Researcher: Which surface does this minibinder cover? Its target is a Kazal-like domain-containing protein from Sophophora.

Target sequence: MKLIILIAFLALLNLAKSQNCNNDCSRIGINFLCGKTVRNGREIRCTYRNPCEMHLHACQKREEWRKDTTGRCTRDSEECRR

Starting binder: SLDEFLKKIFEKQLKQTVKEIIKQYAQNNLPYDEDSEEYKKIVKELEKIGEKIIKIVIKIFEFFLKLFD

Modeller: The binder's two helices cover a greasy helical face formed by target Ile5, Leu6, Phe9, Leu10 and Leu13, flanked by Lys2 and Lys17. The end of its first helix and the connecting loop reach a second patch around target Asn23, His55 and Lys67. Every verdict on binding, like every structure, comes from prediction rather than measurement.

Researcher: Binder Glu20, in the first helix, and Asp33, in the loop, form salt bridges with target Lys17 and Lys67 respectively. Judge Glu20→Val with Asp33→Tyr: does binding drop?

Modeller: No, predicted binding climbs, and this becomes the working design, the base for further mutations. Val20 rests against target Lys17. Tyr33 hydrogen-bonds to target Asn31 and the Phe32 backbone while contacting Leu33, Pro51, Lys67 and Thr70. The ring plausibly suits this mixed patch, though the two mutations share the credit.

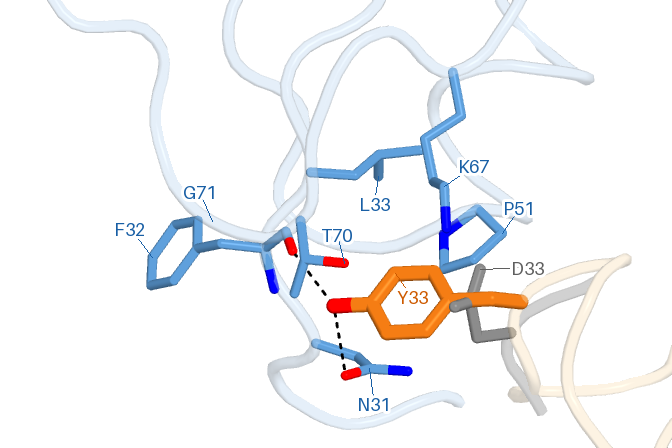
Asp33→Tyr, with the old side chain gray, the new one orange, and target residues including Asn31, Pro51 and Lys67 blue. Throughout, dashed lines are the polar contacts of just the one model drawn; the text counts only contacts that most of the models share.

Researcher: Binder loop residue Pro31 touches target Ile28, and its backbone hydrogen-bonds to target Asn31. Is Pro31→Ser an upgrade or a downgrade?

Modeller: A predicted downgrade, so proline stays. Serine only grazes Ile28, and binder Tyr33 loses its contacts with target Phe32 and Lys67. Proline's rigidity may hold the loop in shape.

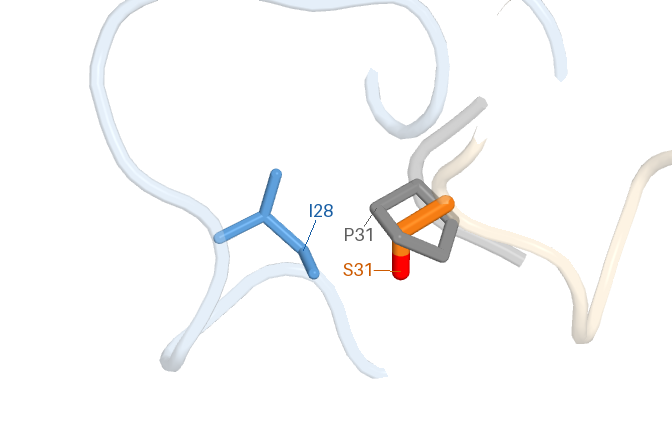
Pro31→Ser beside target Ile28.

Researcher: Binder Phe68, ending the second helix, covers target Met1, Lys2 and Ile5. Would Phe68→Met bind more weakly than the working design, or more strongly?

Modeller: Probably neither; the predictions are roughly equal, and Phe68 stays. Methionine reaches the same residues, suggesting that a ring is optional here.

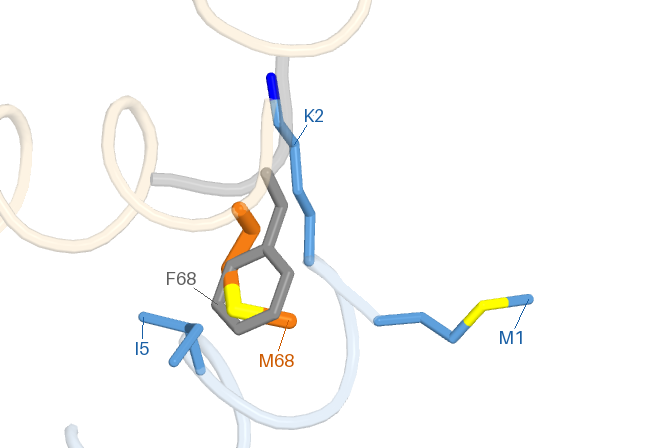
Phe68→Met with target Met1, Lys2 and Ile5.

Researcher: Binder Leu6, in the first helix, touches target Lys2, while Phe61, in the second, lies against target Ile5, Leu6 and Phe9. Does binding drop with Leu6→Arg and Phe61→Met?

Modeller: Yes, predicted binding drops steeply, and neither is kept. The binder cannot be placed reliably, so its new contacts are unknown. Arginine might repel Lys2, and methionine might cover the helix less fully.

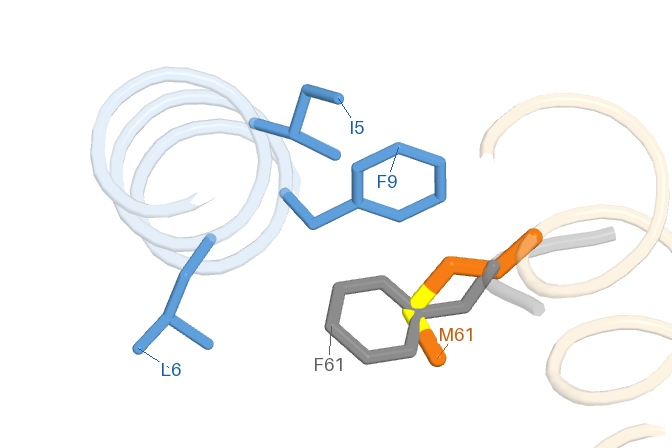
Phe61→Met laid onto the earlier pose, with target Ile5, Leu6 and Phe9.

Researcher: Binder Tyr33 spans the patch around target Pro51, and binder Phe61 meets the greasy helix. Is Tyr33→Asp with Phe61→Pro an upgrade or a downgrade?

Modeller: A large predicted downgrade, so both rings stay. No dependable arrangement emerges. Both patches lose an aromatic partner, and proline probably distorts the binder's second helix.

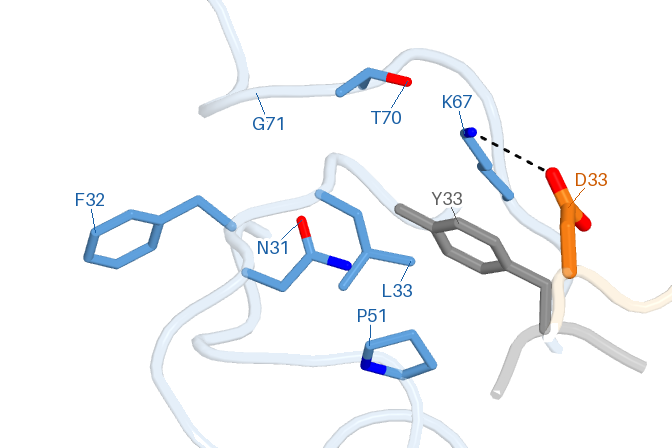
Tyr33→Asp with target Asn31, Leu33, Pro51 and Lys67.

Researcher: In the binder's first helix, Phe10 contacts target Phe9 and Leu13, and Gln13 contacts target Leu10 and Leu13. Would Phe10→Met with Gln13→Glu make binding weaker or stronger?

Modeller: Stronger, by the prediction, and both join the working design. Met10 keeps the same partners, while Glu13 retains only target Leu10. The contacts don't explain the gain or show which mutation supplies it.

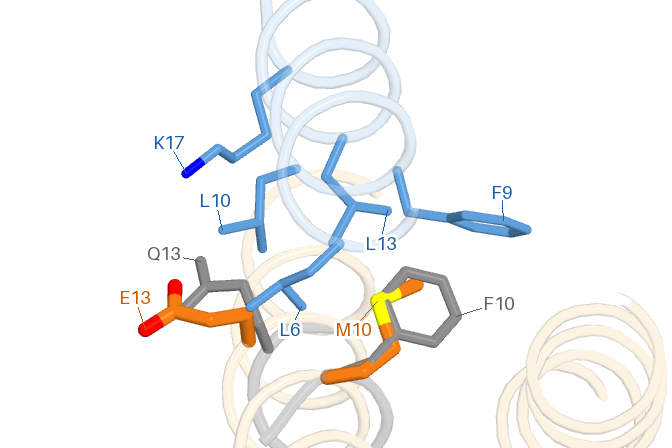
Phe10→Met and Gln13→Glu with target Phe9, Leu10 and Leu13.

Researcher: Asp3, early in the binder's first helix, pairs with target Lys2, and loop residue Tyr32 brushes target Asn31 and Pro51. Judge Asp3→Tyr with Tyr32→Val: does binding fall?

Modeller: Yes, it falls sharply in the model, and the variant is set aside. Tyr3 touches target Lys2 and Leu6, but the salt bridge is gone and neighbouring helix contacts shift. Val32 remains peripheral. The lost charge pair may matter, though Tyr32 could also support the loop.

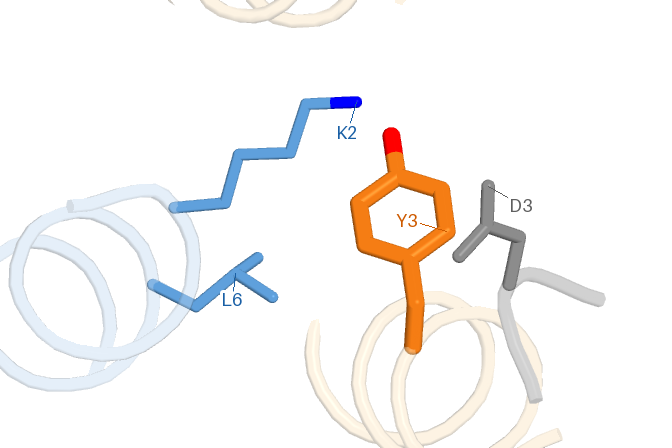
Asp3→Tyr with target Lys2 and Leu6.

Researcher: Binder Met10 touches target Phe9 and Leu13. Further along that helix, Gln24 hydrogen-bonds to target Gln19 and the Lys17 backbone. Is Met10→Leu with Gln24→Trp an upgrade or a downgrade?

Modeller: A computed downgrade; neither carries forward. The new leucine keeps only Phe9, and tryptophan leans on Gln19 without either hydrogen bond. Added bulk apparently fails to repay those losses.

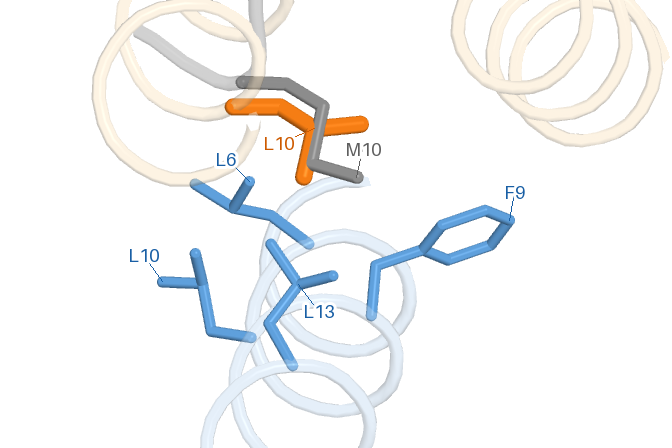
Met10→Leu with target Leu6, Phe9, Leu10 and Leu13.

Researcher: Binder Met10 and Phe61 both contact target Phe9 and its neighbours. Would Met10→Leu with Phe61→Leu bind more weakly or more strongly?

Modeller: More weakly, the model suggests, so the working design stands. Position 10 now reaches target Leu6, Phe9 and Leu10, but Leu61 merely skims Ile5. Losing the broad ring may hurt, although Met10→Leu could contribute, as in the previous variant.

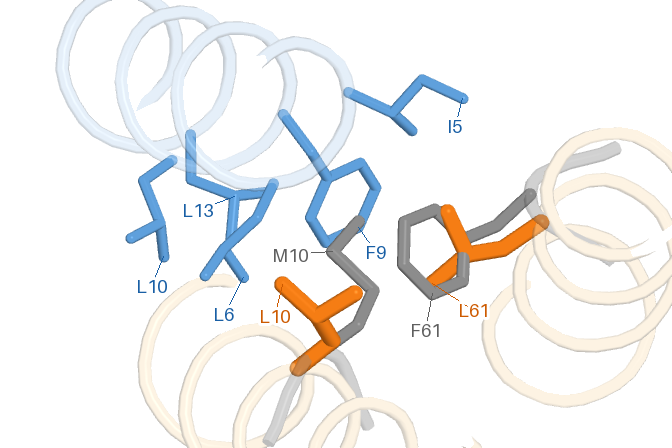
Met10→Leu and Phe61→Leu with target Ile5, Leu6, Phe9 and Leu13.

Researcher: Binder Phe68 rests on target Met1, Lys2 and Ile5. Judge Phe68→Ile: does binding drop?

Modeller: No, predicted binding holds steady, and Phe68 remains. Isoleucine keeps those partners, as methionine does, so several sizeable hydrophobic shapes seem adequate.

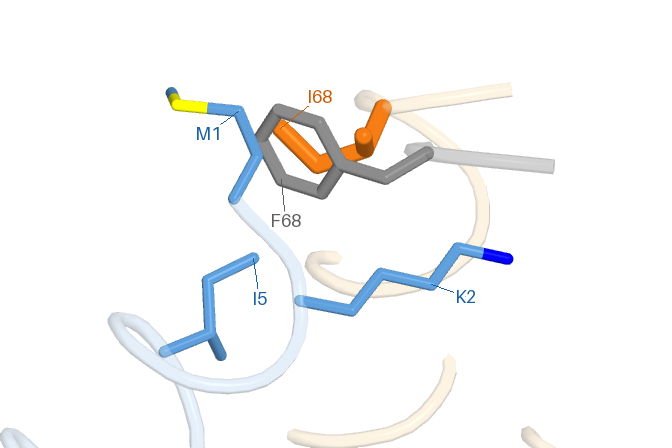
Phe68→Ile with target Met1, Lys2 and Ile5.

Researcher: Asp35, in the binder's loop, forms a salt bridge with target Lys67. Is Asp35→Ser an upgrade or a downgrade?

Modeller: A large downgrade in predicted binding, so aspartate stays. Serine hardly reaches Lys67, and binder Glu34 loses its hydrogen bond to target His55. The charge pair probably anchors this stretch of loop.

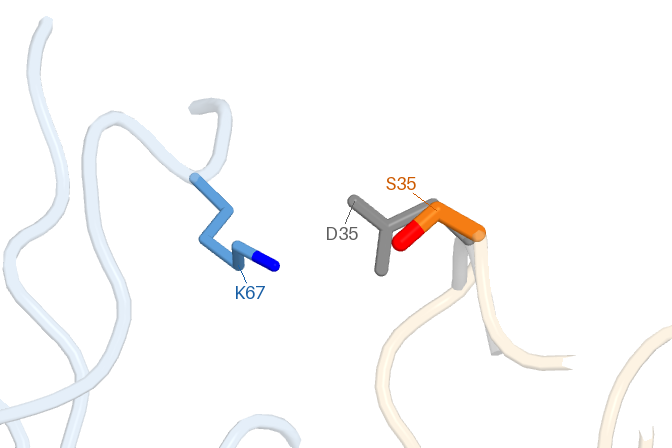
Asp35→Ser beside target Lys67.

Researcher: Binder Tyr33 hydrogen-bonds to target Asn31 and Phe32 and lies against Leu33, Pro51, Lys67 and Thr70. Would Tyr33→Asn weaken or strengthen binding?

Modeller: It is expected to weaken it greatly, and tyrosine is retained. Asparagine makes only glancing contact with Asn31 and Pro51. This single mutation isolates the tyrosine's value: a short polar group apparently cannot replace its reach and surface.

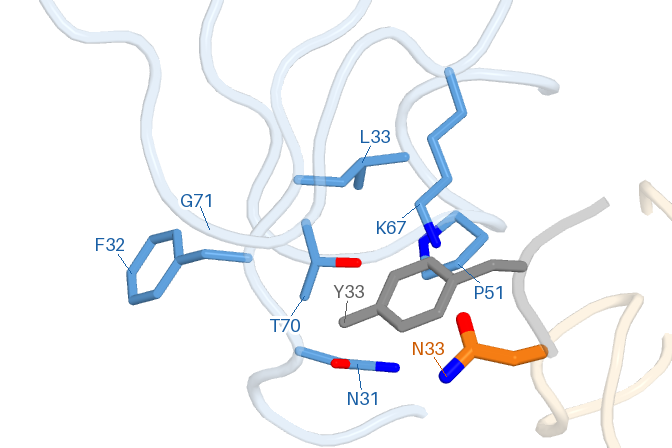
Tyr33→Asn with target Asn31, Phe32, Pro51 and Lys67.

Researcher: Asn28, near the end of the binder's first helix, hydrogen-bonds to target Asn23. Judge Asn28→Tyr: does binding drop?

Modeller: No, predicted binding climbs a long way, and Tyr28 enters the working design. It lies against target Asn23, Cys52, His55 and Leu56 and hydrogen-bonds to the His55 backbone. The ring likely buries surface beyond asparagine's reach while still supplying a polar link.

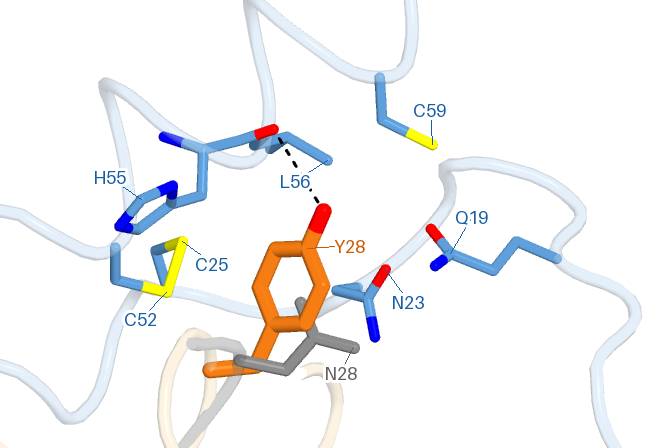
Asn28→Tyr with target Asn23, Cys52, His55 and Leu56.

Researcher: With binder Tyr28 in that site, Phe68 now touches target Met1 and Ile5. Is Tyr28→His with Phe68→Tyr an upgrade or a downgrade?

Modeller: A large modelled downgrade, and both are discarded. His28 contacts only target Asn23, while Tyr68 keeps Met1 and Ile5. That points toward histidine's shorter reach, though binder Phe64 also loses target Ile5, so Tyr68 may contribute.

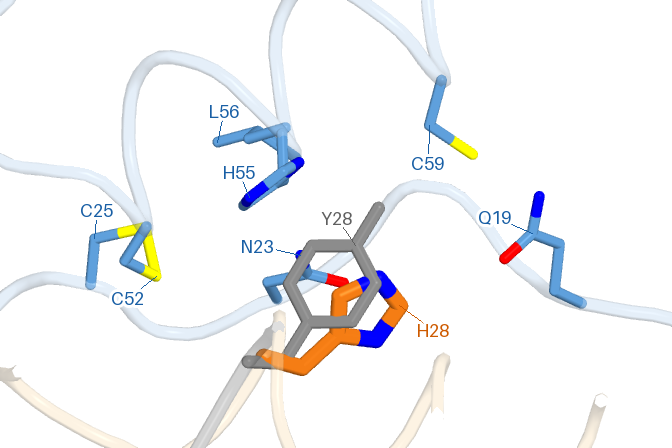
Tyr28→His with target Asn23, Cys52, His55 and Leu56.

Researcher: Binder Tyr33 covers the patch around target Pro51, and its neighbour Glu34 hydrogen-bonds to target His55. Would Tyr33→Gln with Glu34→Lys make binding weaker or stronger?

Modeller: Far weaker, by prediction, so neither stays. The binder's placement becomes uncertain. Losing the ring could suffice, given the asparagine variant, and the charge reversal's share is unknown.

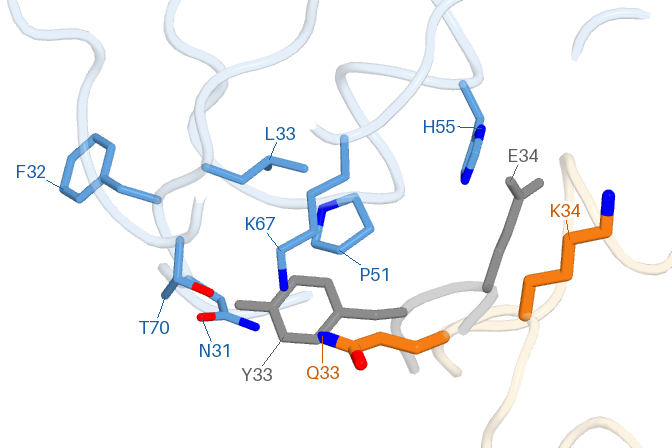
Tyr33→Gln and Glu34→Lys with target Asn31, Pro51, His55 and Lys67.

Researcher: Ile60, in the binder's second helix, touches target Phe9. Does binding drop with Ile60→Tyr?

Modeller: No, it holds steady in the model, and Ile60 remains. Tyrosine finds no consistent target partner, which suggests this contact is dispensable.

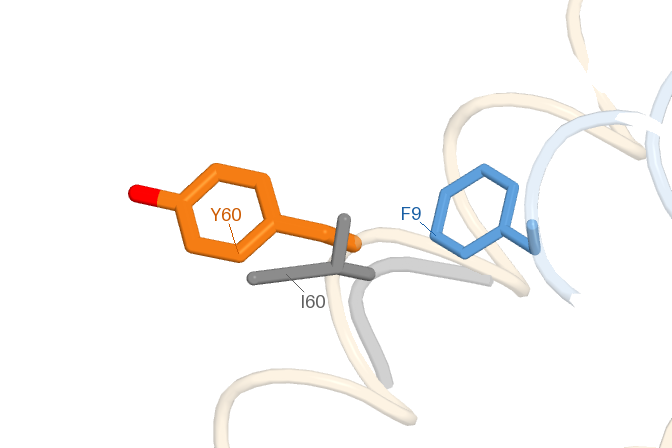
Ile60→Tyr with target Phe9.

Researcher: Binder Tyr28 sits against target His55 and Leu56, and Tyr33 against target Asn31 and Pro51. Is Tyr28→Asn with Tyr33→Asp an upgrade or a downgrade?

Modeller: A large predicted downgrade; both tyrosines stay. The original hydrogen bond to target Asn23 and salt bridge to Lys67 return, but these small polar contacts seem a poor exchange for two broadly seated rings.

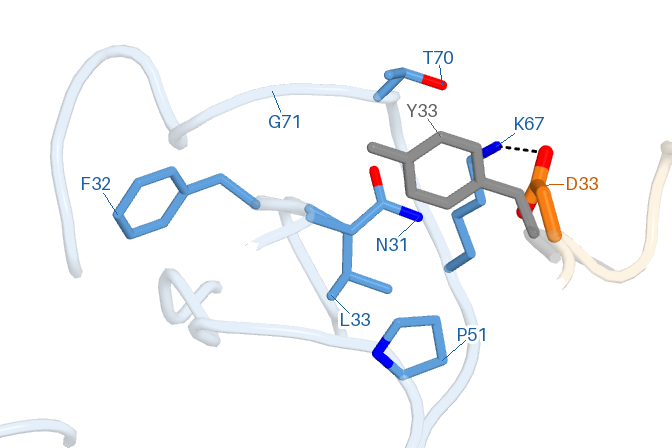
Tyr33→Asp with target Asn31, Pro51, Lys67 and Thr70.

Researcher: Binder Gln24 hydrogen-bonds to the backbone of target Lys17 and touches Gln19, while Phe61 covers target Ile5, Leu6 and Phe9. Would Gln24→Pro with Phe61→Lys bind more weakly or more strongly?

Modeller: Much more weakly, the prediction says, and neither is adopted. With no trustworthy structure, the reasons are conjecture: proline may disrupt the first helix, and lysine would bring charge onto a greasy surface.

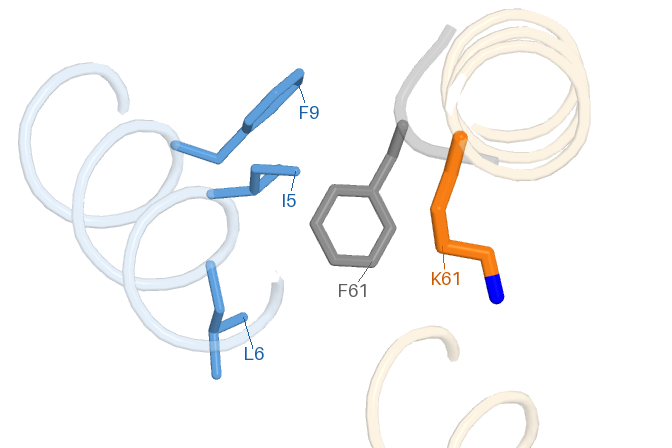
Phe61→Lys laid onto the earlier pose, with target Ile5, Leu6 and Phe9.

Researcher: In the binder's second helix, Leu65 touches target Lys2 and Ile5, and Phe68 touches target Met1 and Ile5. Judge Leu65→Arg with Phe68→Tyr: does binding drop?

Modeller: Yes, computed binding drops heavily, and the working design is unchanged. Neither new residue holds on to the target, and the first helix loses contacts with target Leu6 and Leu13. Arginine near Lys2 is a plausible cause, but Tyr68 is never assessed alone.

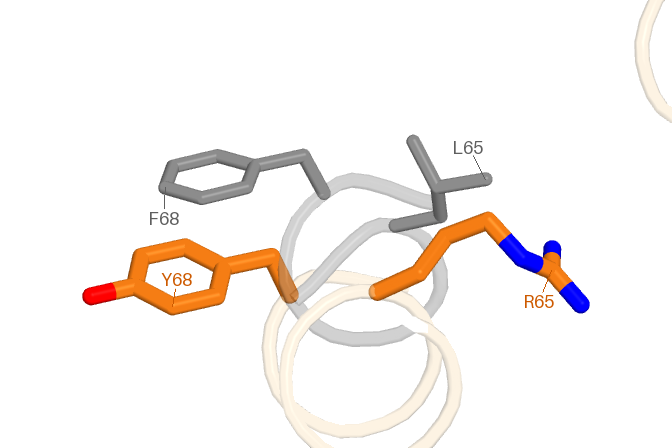
Leu65→Arg and Phe68→Tyr, with the old binder laid onto the new pose.

Researcher: Which design comes out best overall?

Modeller: The one carrying Phe10→Met, Gln13→Glu, Glu20→Val, Asn28→Tyr and Asp33→Tyr. It is predicted to bind far better than the start, with a confidently modelled interface.

Final binder: SLDEFLKKIMEKELKQTVKVIIKQYAQYNLPYYEDSEEYKKIVKELEKIGEKIIKIVIKIFEFFLKLFD

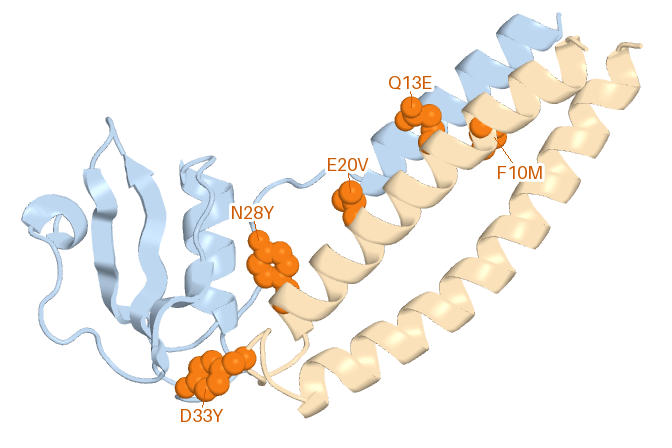
The whole final complex, with the target pale blue, the binder pale orange and side chains that differ from the start as orange spheres.

Researcher: What does this target want from a binder?

Modeller: The predictions favor tyrosines at binder positions 28 and 33, each combining broad ring contact with a hydrogen bond to the target backbone. In the loop, they also favor proline at 31 and an acidic residue at 35, facing target Lys67. Single mutations support all four choices.

Along the target's greasy helix, they favor hydrophobic binder residues, notably Met10, Phe61 and Leu65, with Asp3 pairing with target Lys2 and Gln24 bonding to the backbone of target Lys17. That evidence comes from paired mutations and is less certain. Binder position 68 accepts phenylalanine, methionine or isoleucine, and 60 tolerates tyrosine.

The predictions argue against shrinking either key tyrosine, removing the acidic partners of target Lys2 and Lys67, putting proline inside the helices, or placing positive charge against the hydrophobic face near target Lys2.